The target is a cupin from Frankiaceae; the sequence shown may be only one domain of it.

Target sequence: MRPFHTTSGTAGGGPRTAPAGRPAPVPLATAATTGGSYGLLRVRLLPADEAPYLIHHGEDRSFVVLDGRMRVEAASRHFTAATGDLVFVPRDRPHRCLALDGPADVLMLFTPGGAEGLYLALWPPGHDADLIAPLSAEYNVDVLVQSGEAPDEPGSG

Starting binder, a 72-residue minibinder: SSDSDEDDKMAKKLEAGIELVKILISILSEVYKEYKDAGNEEKAKALKNLIEALEELLEELEKRLKEIEEKQ

Predicted complex (target, then binder):
Amino acid sequence: MRPFHTTSGTAGGGPRTAPAGRPAPVPLATAATTGGSYGLLRVRLLPADEAPYLIHHGEDRSFVVLDGRMRVEAASRHFTAATGDLVFVPRDRPHRCLALDGPADVLMLFTPGGAEGLYLALWPPGHDADLIAPLSAEYNVDVLVQSGEAPDEPGSG
Amino acid sequence: SSDSDEDDKMAKKLEAGIELVKILISILSEVYKEYKDAGNEEKAKALKNLIEALEELLEELEKRLKEIEEKQ
């Protein structure tokens, strides 16, 4: 009759890395289970998430929207993806993804795998930069420390 | 066969891609059923369209893998 479960230890996150009651990412596949070929997470994004801009240097990212709407911001452009849409973000491109209007239920794909570990450790988005940056660097991911604005193109001035 | 190392690398990439596409179809099919059961025909149709596109991709990937394996 009792529900269970437990988490043993705290890998990559203390109480400040996830608000109480917020679902953690579900690892559907990881580099460990795919021989490095890909990683796949199911996540829930909220409009209130304060996702930083990230640059994944080691892998491309793809997103499949299962429910809701997701705003994708890349460089100085943005667009909306909705249920049934697939989004591709090549490596080395600054981007962030935010739920729009309500929760969004999304698959995050990493090709090749590995960097999904960062998201498993530091969910949900919006952690302090001094918590994010050291760990993200170990995953070859840069965190752009700015709030709410897309990075400018080189050569502005 | 020639260039067996490159064929092996391609076959492993195709196998990984096939596994990934199958997982995506499985997840999307479950969500599709949820929308159908809830009567949300518009979202169900959007997911069905994506599932069908992925099923076509899966057939192409499996064909490519079979062609590589038959060279050996």
């Amino acid at each position: 009759m009792r529900p269970f479960h437990t988490t043993s230890g705290t890998a990559g996150g203390g109480p400040r890395t996830a608000p109480a009651g917020r679902p953690a990412p579900v690892p559907l596949a990881t580099a460990a289970t795919t021989g490095g070929s890909y990683g796949l997470l199911r996540v829930r994004l909220l409009p209130a998430d304060e996702a930083p801009y990230l640059i994944h240097h080691g892998e491309d990212r793809s997103f499949v929207v299962l429910d809701g709407r997701m705003r994708v911001e890349a460089a100085s452009r943005h667009f909306t993806a909705a249920t049934g849409d697939l989004v591709f973000v090549p490596r080395d491109r600054p981007h962030r993804c935010l739920a729009l209007d309500g929760p969004a239920d999304v698959l995050m794909l990493f090709t090749p795998g590995g960097a999904e570990g960062l998201y498993l450790a530091l969910w949900p988005p919006g952690h302090d930069a001094d918590l994010i940056a050291p760990l993200s660097a170990e995953y070859n991911v840069d965190v752009l420390v700015q709030s709410g604005e897309a990075p400018d193109e080189p050569g502005s001035g | 066969s020639s260039d067996s190392d490159e064929d092996d690398k391609m076959a492993k990439k195709l196998e990984a891609g096939i596994e990934l596409v199958k997982i995506l179809i499985s997840i999307l099919s479950e969500v599709y059923k949820e929308y159908k059961d809830a009567g949300n025909e518009e979202k169900a149709k959007a997911l069905k369209n994506l599932i069908e596109a992925l099923e076509e991709l899966l057939e192409e990937l499996e064909k490519r893998l079979k062609e590589i394996e038959e060279k050996q």

The structures described here are computed, and every effect on binding comes from a structure prediction model's scoring of the interface, not from an experiment.

The first variant carries one mutation, A16S, in helix 1 of the binder. Ala16 makes only slight contact with the target's Ser37 and Tyr38, in a loop. The mutation is predicted to leave binding essentially unchanged, and the starting design remains the incumbent. Ser16 does form a hydrogen bond to the target's Ser37. A likely reason for the lack of gain is that polar groups at such a spot can bond to water instead, so the new bond adds little.

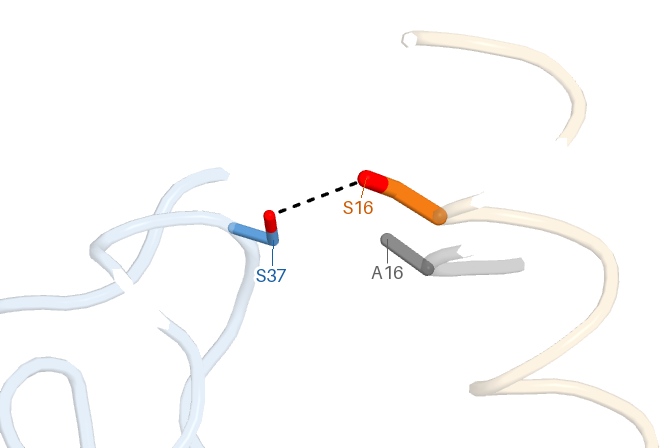
Close-up of A16S with the target's Ser37, showing the old side chain in gray, the new one in orange and the target residue in blue. Dashes in these pictures mark polar contacts in a single prediction; the text counts only contacts that most of the models share.

The next variant is L20I, also in helix 1. Leu20 packs against the target's Tyr38 and against Leu109, on a strand. The mutation is predicted to improve binding by a large margin, and L20I becomes the incumbent. Ile20 packs on the same Tyr38 and Leu109. Nearby, the binder's Glu19 now packs on Tyr38, while its Leu24 loses its packing on the target's Leu40. These mixed changes do not explain so large a gain.

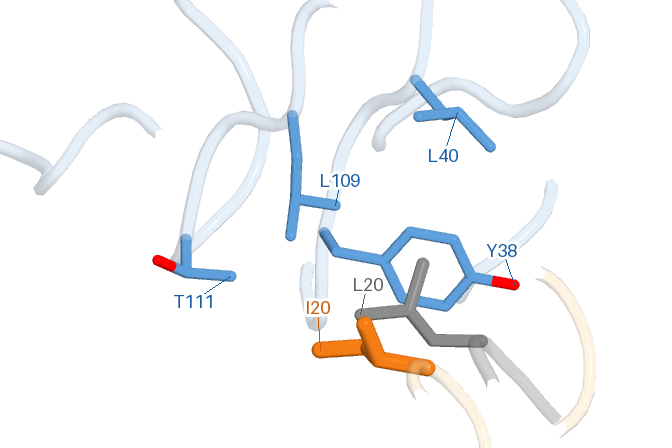
Close-up of L20I with the target's Tyr38, Leu40, Leu109 and Thr111.

K43L/L54F changes two positions in helix 2. Lys43 forms a salt bridge with the target's Asp67 and packs on Thr83, whereas Leu54 has no steady target contact. The pair is predicted to impair binding severely, so the incumbent stands. The model no longer places the binder with confidence, leaving no new contacts to read. Leucine has no charge with which to answer Asp67, which may be part of the problem, but this variant cannot separate the two mutations.

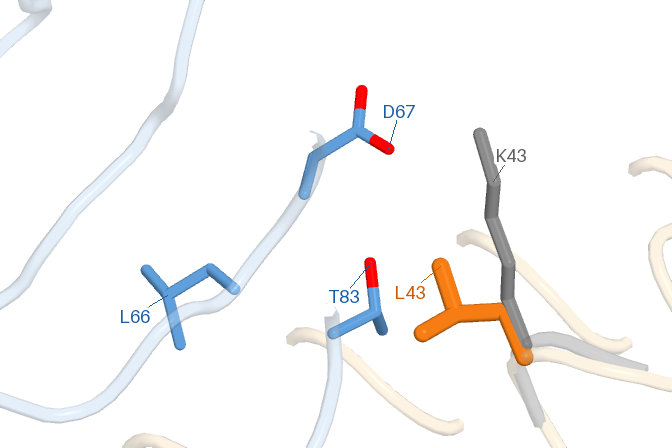
Close-up of K43L, laid onto the earlier design's pose, with the target's Leu66, Asp67 and Thr83.

E19A/I20K/L28F/L50F spans both helices. Glu19 packs on the target's Tyr38, Ile20 on Tyr38 and Leu109, and Leu50 on Gly84; Leu28 only grazes Val64 and Leu66. The modelled interaction becomes far weaker, and the incumbent is kept. No reliable docked arrangement emerges. A charged lysine is a poor match for the greasy surroundings of Ile20, which may contribute, though the blame cannot be divided among the four mutations.

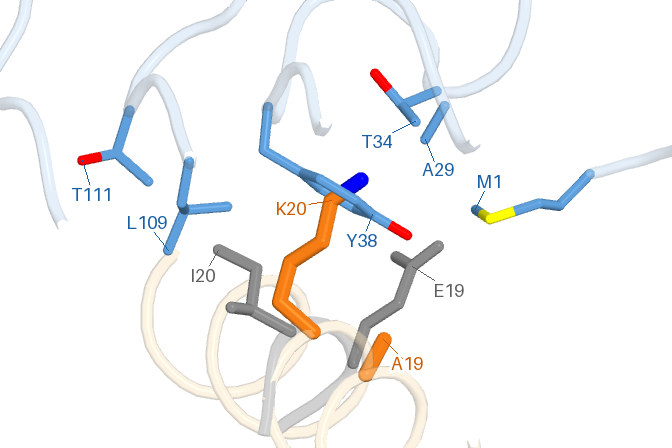
Close-up of I20K and E19A, laid onto the earlier design's pose, with the target's Met1, Ala29, Thr34, Tyr38, Leu109 and Thr111.

L24H/L50M again touches both helices. Leu24 lies at the edge of the target's Leu40, Val64 and Leu107, all strand residues, while Leu50 packs on Gly84. The variant is predicted to bind much more weakly and does not displace the incumbent. The model finds no trustworthy placement for it. Histidine is more polar than leucine and may suit this hydrophobic patch less well; what L50M adds to the loss is unknown.

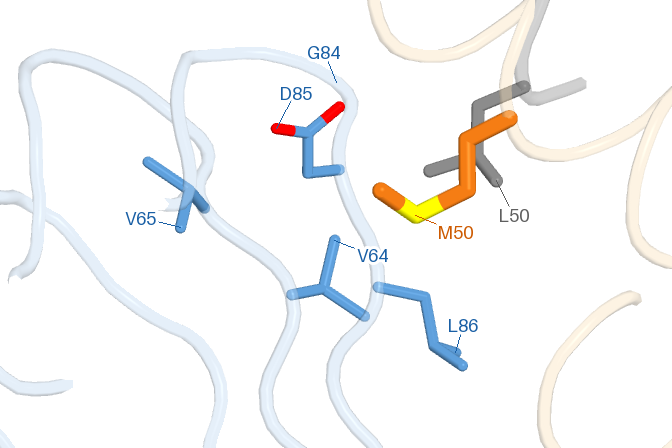
Close-up of L50M with the target's Val64, Val65, Gly84, Asp85 and Leu86.

In L24I/A46F, Leu24 has the same slight contacts with Leu40, Val64 and Leu107, and Ala46 in helix 2 makes light contact with the target's Thr83 and Gly84. Predicted binding drops sharply, and the incumbent does not change. Once more the pose is too uncertain to yield contacts. Phenylalanine is much larger than alanine and may not fit where helix 2 runs close to the target, but L24I could also matter.

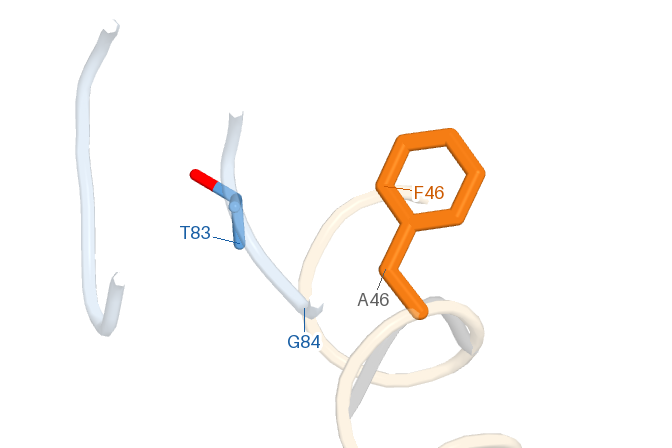
Close-up of A46F with the target's Thr83 and Gly84.

E19S/I23L sits entirely in helix 1. Glu19 packs on the target's Tyr38; Ile23 makes only marginal contact with Tyr38 and Leu40. Together the mutations are predicted to improve binding clearly, and the variant becomes the incumbent. Ser19 keeps the packing on Tyr38 and adds a hydrogen bond to it, Leu23 packs on both Tyr38 and Leu40, and the binder's Leu24 regains its packing on Leu40. The fuller hydrophobic contact probably helps, although the shares of the two mutations remain unknown.

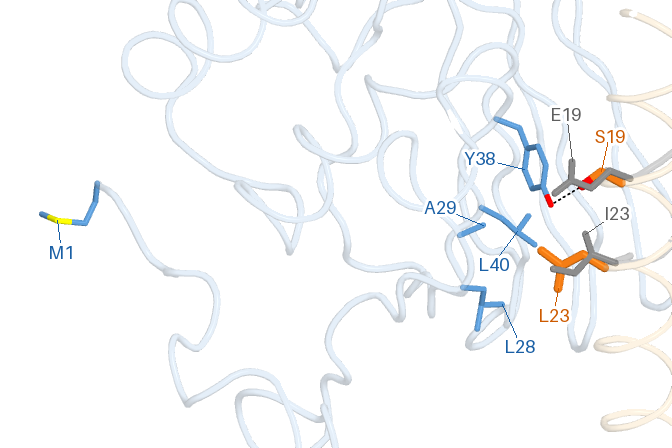
Close-up of I23L and E19S with the target's Met1, Leu28, Ala29, Tyr38 and Leu40.

I20R/L23A alters two neighboring contact positions. Ile20 packs on the target's Tyr38 and Leu109, and Leu23 on Tyr38 and Leu40. The pair is predicted to impair binding severely; the incumbent survives. The model commits to no binding arrangement. A plausible reason is that arginine brings charge, and alanine too little bulk, to a hydrophobic contact area, but the variant does not say which matters more.

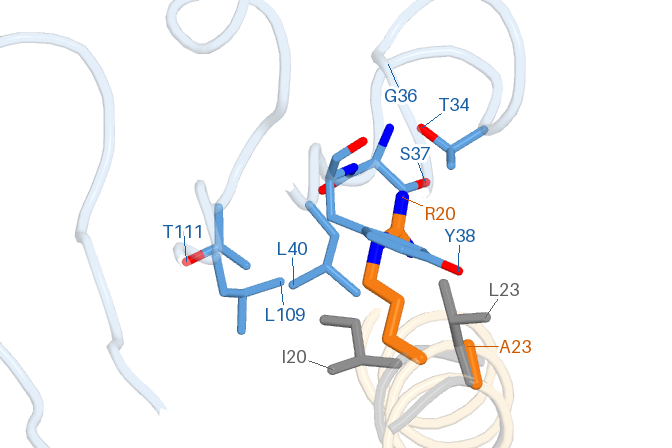
Close-up of I20R and L23A, laid onto the earlier design's pose, with the target's Thr34, Gly36, Ser37, Tyr38, Leu40, Leu109 and Thr111.

K43I/L50S returns to helix 2. Lys43 holds its salt bridge with the target's Asp67 and packs on Thr83, while Leu50 packs on Gly84. The modelled interaction weakens greatly, leaving the incumbent in place. There is no dependable pose from which to read contacts. Isoleucine cannot replace the lysine's charge and serine is smaller and more polar than leucine, so either mutation could be responsible.

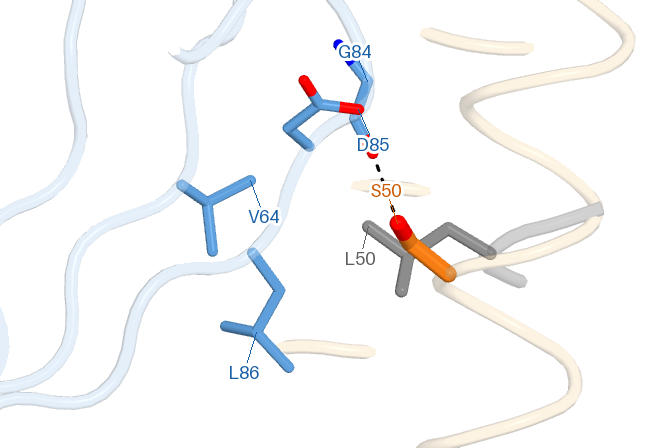
Close-up of L50S with the target's Val64, Gly84, Asp85 and Leu86.

A16G/Y35F pairs two positions in helix 1. Ala16 has no steady target contact in the incumbent. Tyr35 hydrogen-bonds to the backbone of the target's Leu66 and to Asp67, and also packs on Asp67. The variant is predicted to improve binding clearly and takes over as the incumbent. Phe35 keeps the packing on Asp67 without the hydrogen bonds, and Gly16 just reaches Ser37 and Tyr38. Perhaps the aromatic ring matters more than the hydroxyl here, but A16G may share the credit.

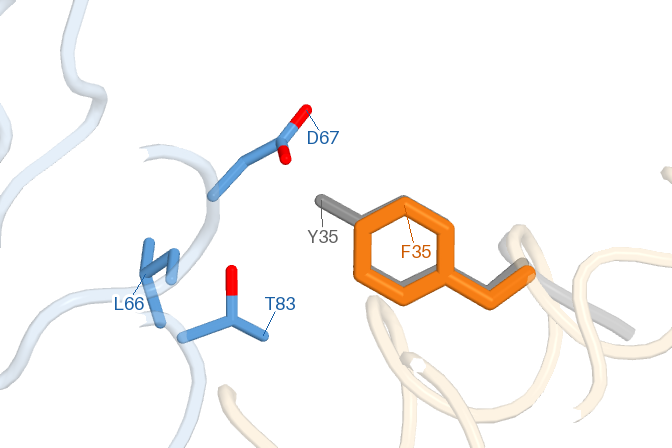
Close-up of Y35F with the target's Leu66, Asp67 and Thr83.

E56A removes a charged side chain from helix 2. Glu56 has no steady contact with the target. Predicted binding stays level, and the incumbent is retained. Ala56 touches nothing on the target either, which fits a position outside the interface.

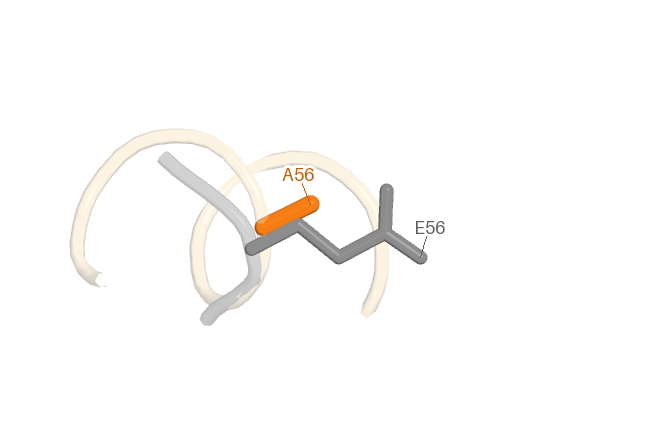
Close-up of E56A, where no target residue is close enough to be drawn.

L47D is a single mutation in helix 2, where Leu47 packs on the target's Thr83. It is predicted to impair binding severely, and the incumbent stays. Asp47 has no steady target contact, although the binder's Phe35 now packs on Thr83. The likely reason is that a short, charged side chain cannot replace leucine's hydrophobic packing. With no other mutation present, the loss belongs to this position.

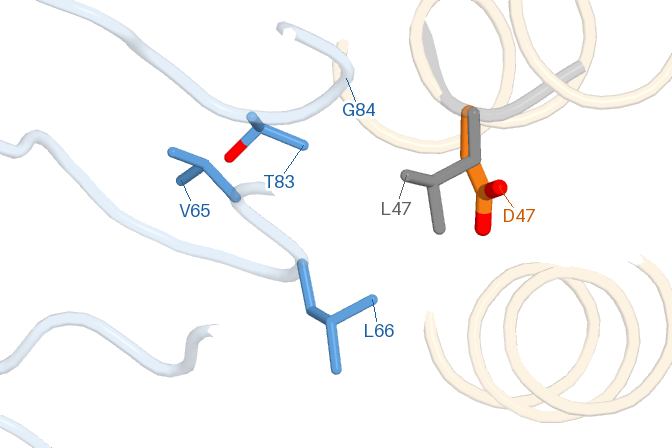
Close-up of L47D with the target's Val65, Leu66, Thr83 and Gly84.

L23A tests position 23 alone. Leu23 packs on the target's Tyr38 and Leu40. The mutation is predicted to weaken binding plainly, so the incumbent holds. Ala23 only brushes Tyr38, and the hydrogen bond from Ser19 to Tyr38 disappears as well. Alanine is probably too small to fill the space leucine occupies.

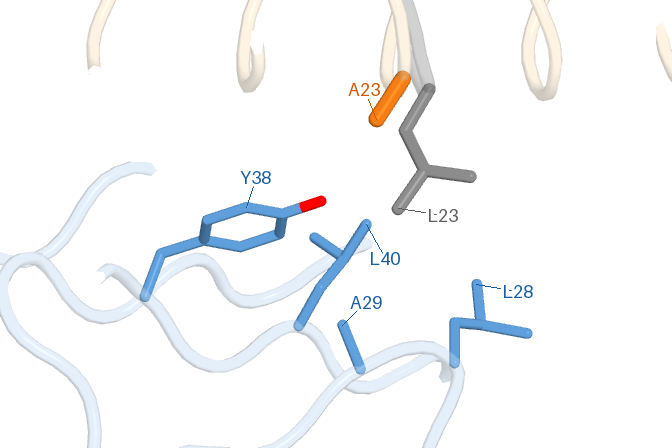
Close-up of L23A with the target's Leu28, Ala29, Tyr38 and Leu40.

I20L/I68A combines a contact position with one near the end of helix 2. Ile20 packs on the target's Tyr38 and Leu109; Ile68 has no steady target contact. No real change in binding is predicted, and the incumbent remains. Leu20 packs on the same residues, Ala68 still touches nothing, and Ser19 gains a hydrogen bond from its backbone to Tyr38. In this context, leucine and isoleucine may serve about equally well at position 20.

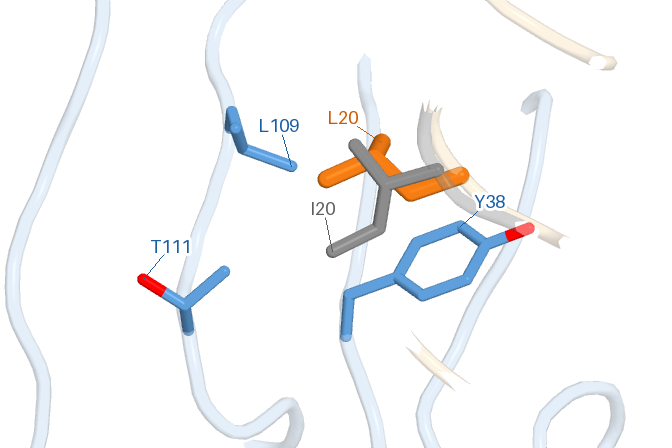
Close-up of I20L with the target's Tyr38, Leu109 and Thr111.

L28F/A46L puts larger side chains on both helices. Leu28 lightly touches the target's Val64 and Leu66, and Ala46 packs on Thr83. The variant is predicted to bind far more weakly and is not carried forward. Its placement on the target is unreliable. Added bulk may be hard to accommodate at one or both positions, but the pair does not show which.

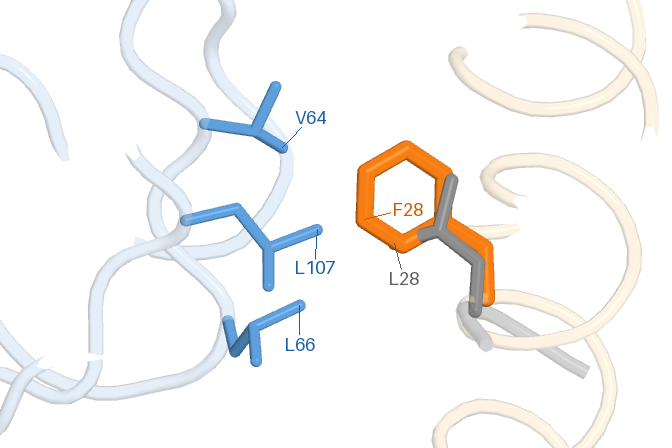
Close-up of L28F with the target's Val64, Leu66 and Leu107.

K12R/I20L/L28V/L54F joins three mutations in helix 1 to one in helix 2. Ile20 packs on the target's Tyr38 and Leu109, Leu28 grazes Val64 and Leu66, and neither Lys12 nor Leu54 has steady target contact. The combination is predicted to improve binding clearly and becomes the incumbent. Leu20 keeps its partners, Val28 lightly touches Leu66, and Arg12 remains without contact. Phe54 now packs on the target's Leu86, and the Ser19 backbone hydrogen-bonds to Tyr38. The added hydrophobic contact at Leu86 may help, but no single mutation can be given the credit.

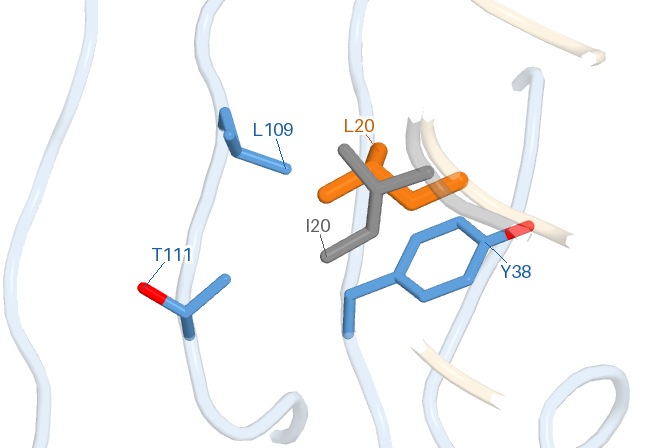
Close-up of I20L with the target's Tyr38, Leu109 and Thr111.

F35Y/K43L changes two residues near the target's Asp67. Phe35 packs on it, while Lys43 forms a salt bridge with it and packs on Thr83. The modelled interaction becomes much weaker, and the incumbent is kept. Tyr35 gains a hydrogen bond to Asp67 and Leu43 still packs on Thr83, but the salt bridge is gone, as is the Ser19 backbone hydrogen bond to Tyr38. Losing the charge pairing is a likely contributor, though F35Y may add to the damage.

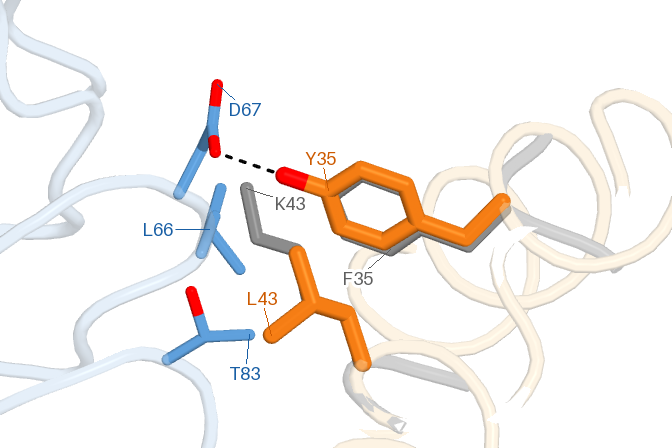
Close-up of F35Y and K43L with the target's Leu66, Asp67 and Thr83.

I51V/E56A lies wholly in helix 2. Neither Ile51 nor Glu56 has steady contact with the target. Predicted binding is about the same, and the incumbent does not change. Val51 and Ala56 also make no steady contact, consistent with small changes away from the interface.

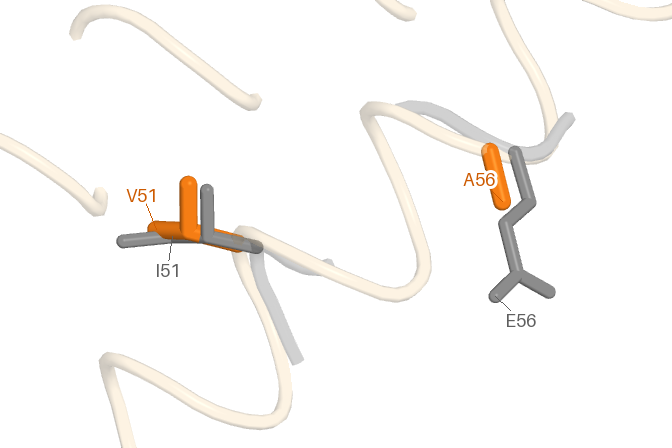
Close-up of I51V and E56A, where no target residue is close enough to be drawn.

L20F/L47I changes a packing residue on each helix. Leu20 packs on the target's Tyr38 and Leu109, and Leu47 on Thr83. The pair is predicted to impair binding severely, so the incumbent stays. Phe20 keeps its partners, Ile47 packs on Leu66 as well as Thr83, and the binder's Leu50 now packs on Val64. Ser19, however, loses all its contacts with Tyr38. The larger ring at position 20 may disturb that neighbor, but L47I is not ruled out.

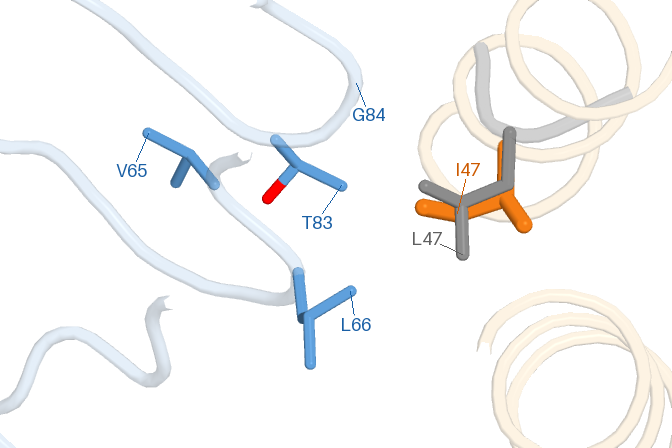
Close-up of L47I with the target's Val65, Leu66, Thr83 and Gly84.

The best design overall is therefore the K12R/I20L/L28V/L54F variant, which also carries the earlier A16G, E19S, I23L and Y35F. It is predicted to bind far better than the starting design. Position 20 is leucine again, as it was at the outset.

Final binder: SSDSDEDDKMARKLEGGISLVKLLISIVSEVYKEFKDAGNEEKAKALKNLIEAFEELLEELEKRLKEIEEKQ

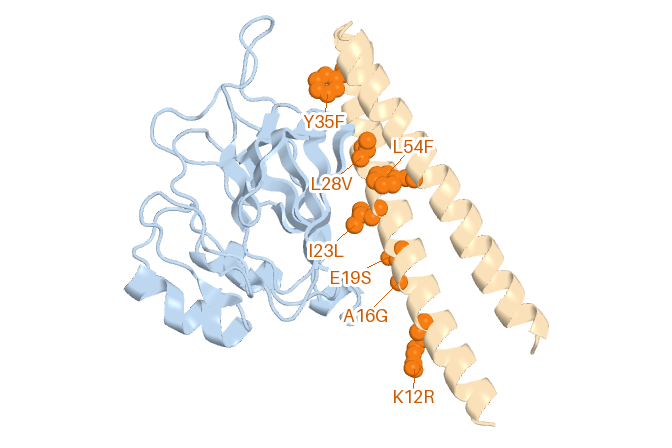
The whole final complex, with the target in pale blue, the binder in pale orange and the side chains that differ from the start as orange spheres.

The predictions favor a binder whose first helix lays a hydrophobic face over the target's Tyr38, Leu40 and Leu109. Position 20 suits leucine or isoleucine, though their ranking depends on the surrounding sequence; the variants with lysine, arginine or phenylalanine there all fare badly, always alongside other mutations. Position 23 wants leucine, since alanine alone weakens predicted binding. Serine at 19 is a good companion, able to pack on and hydrogen-bond to Tyr38. Leucine at 24 is the safer choice, although its replacements were never tested alone.

Around the target's Asp67 and Thr83, the predictions favor keeping lysine at 43 for its positive charge. Every variant that loses it fares far worse, but always with a second mutation. An aromatic residue belongs at 35, and phenylalanine appears sufficient without tyrosine's hydroxyl. Leucine at 47 has the clearest support in helix 2: aspartate alone is very damaging there.

Leucine at 50, against Gly84, and a small alanine at 46 are also worth keeping, with the caution that their substitutes failed only in combinations. Valine at 28 and phenylalanine at 54, which reaches Leu86, belong to a successful group, so their separate value is unproven. What to avoid is charge in the hydrophobic contacts, extra bulk where the helices run close to the target, and the loss of the lysine facing Asp67. Positions 51 and 56 tolerate the small changes tried and offer little leverage on predicted binding.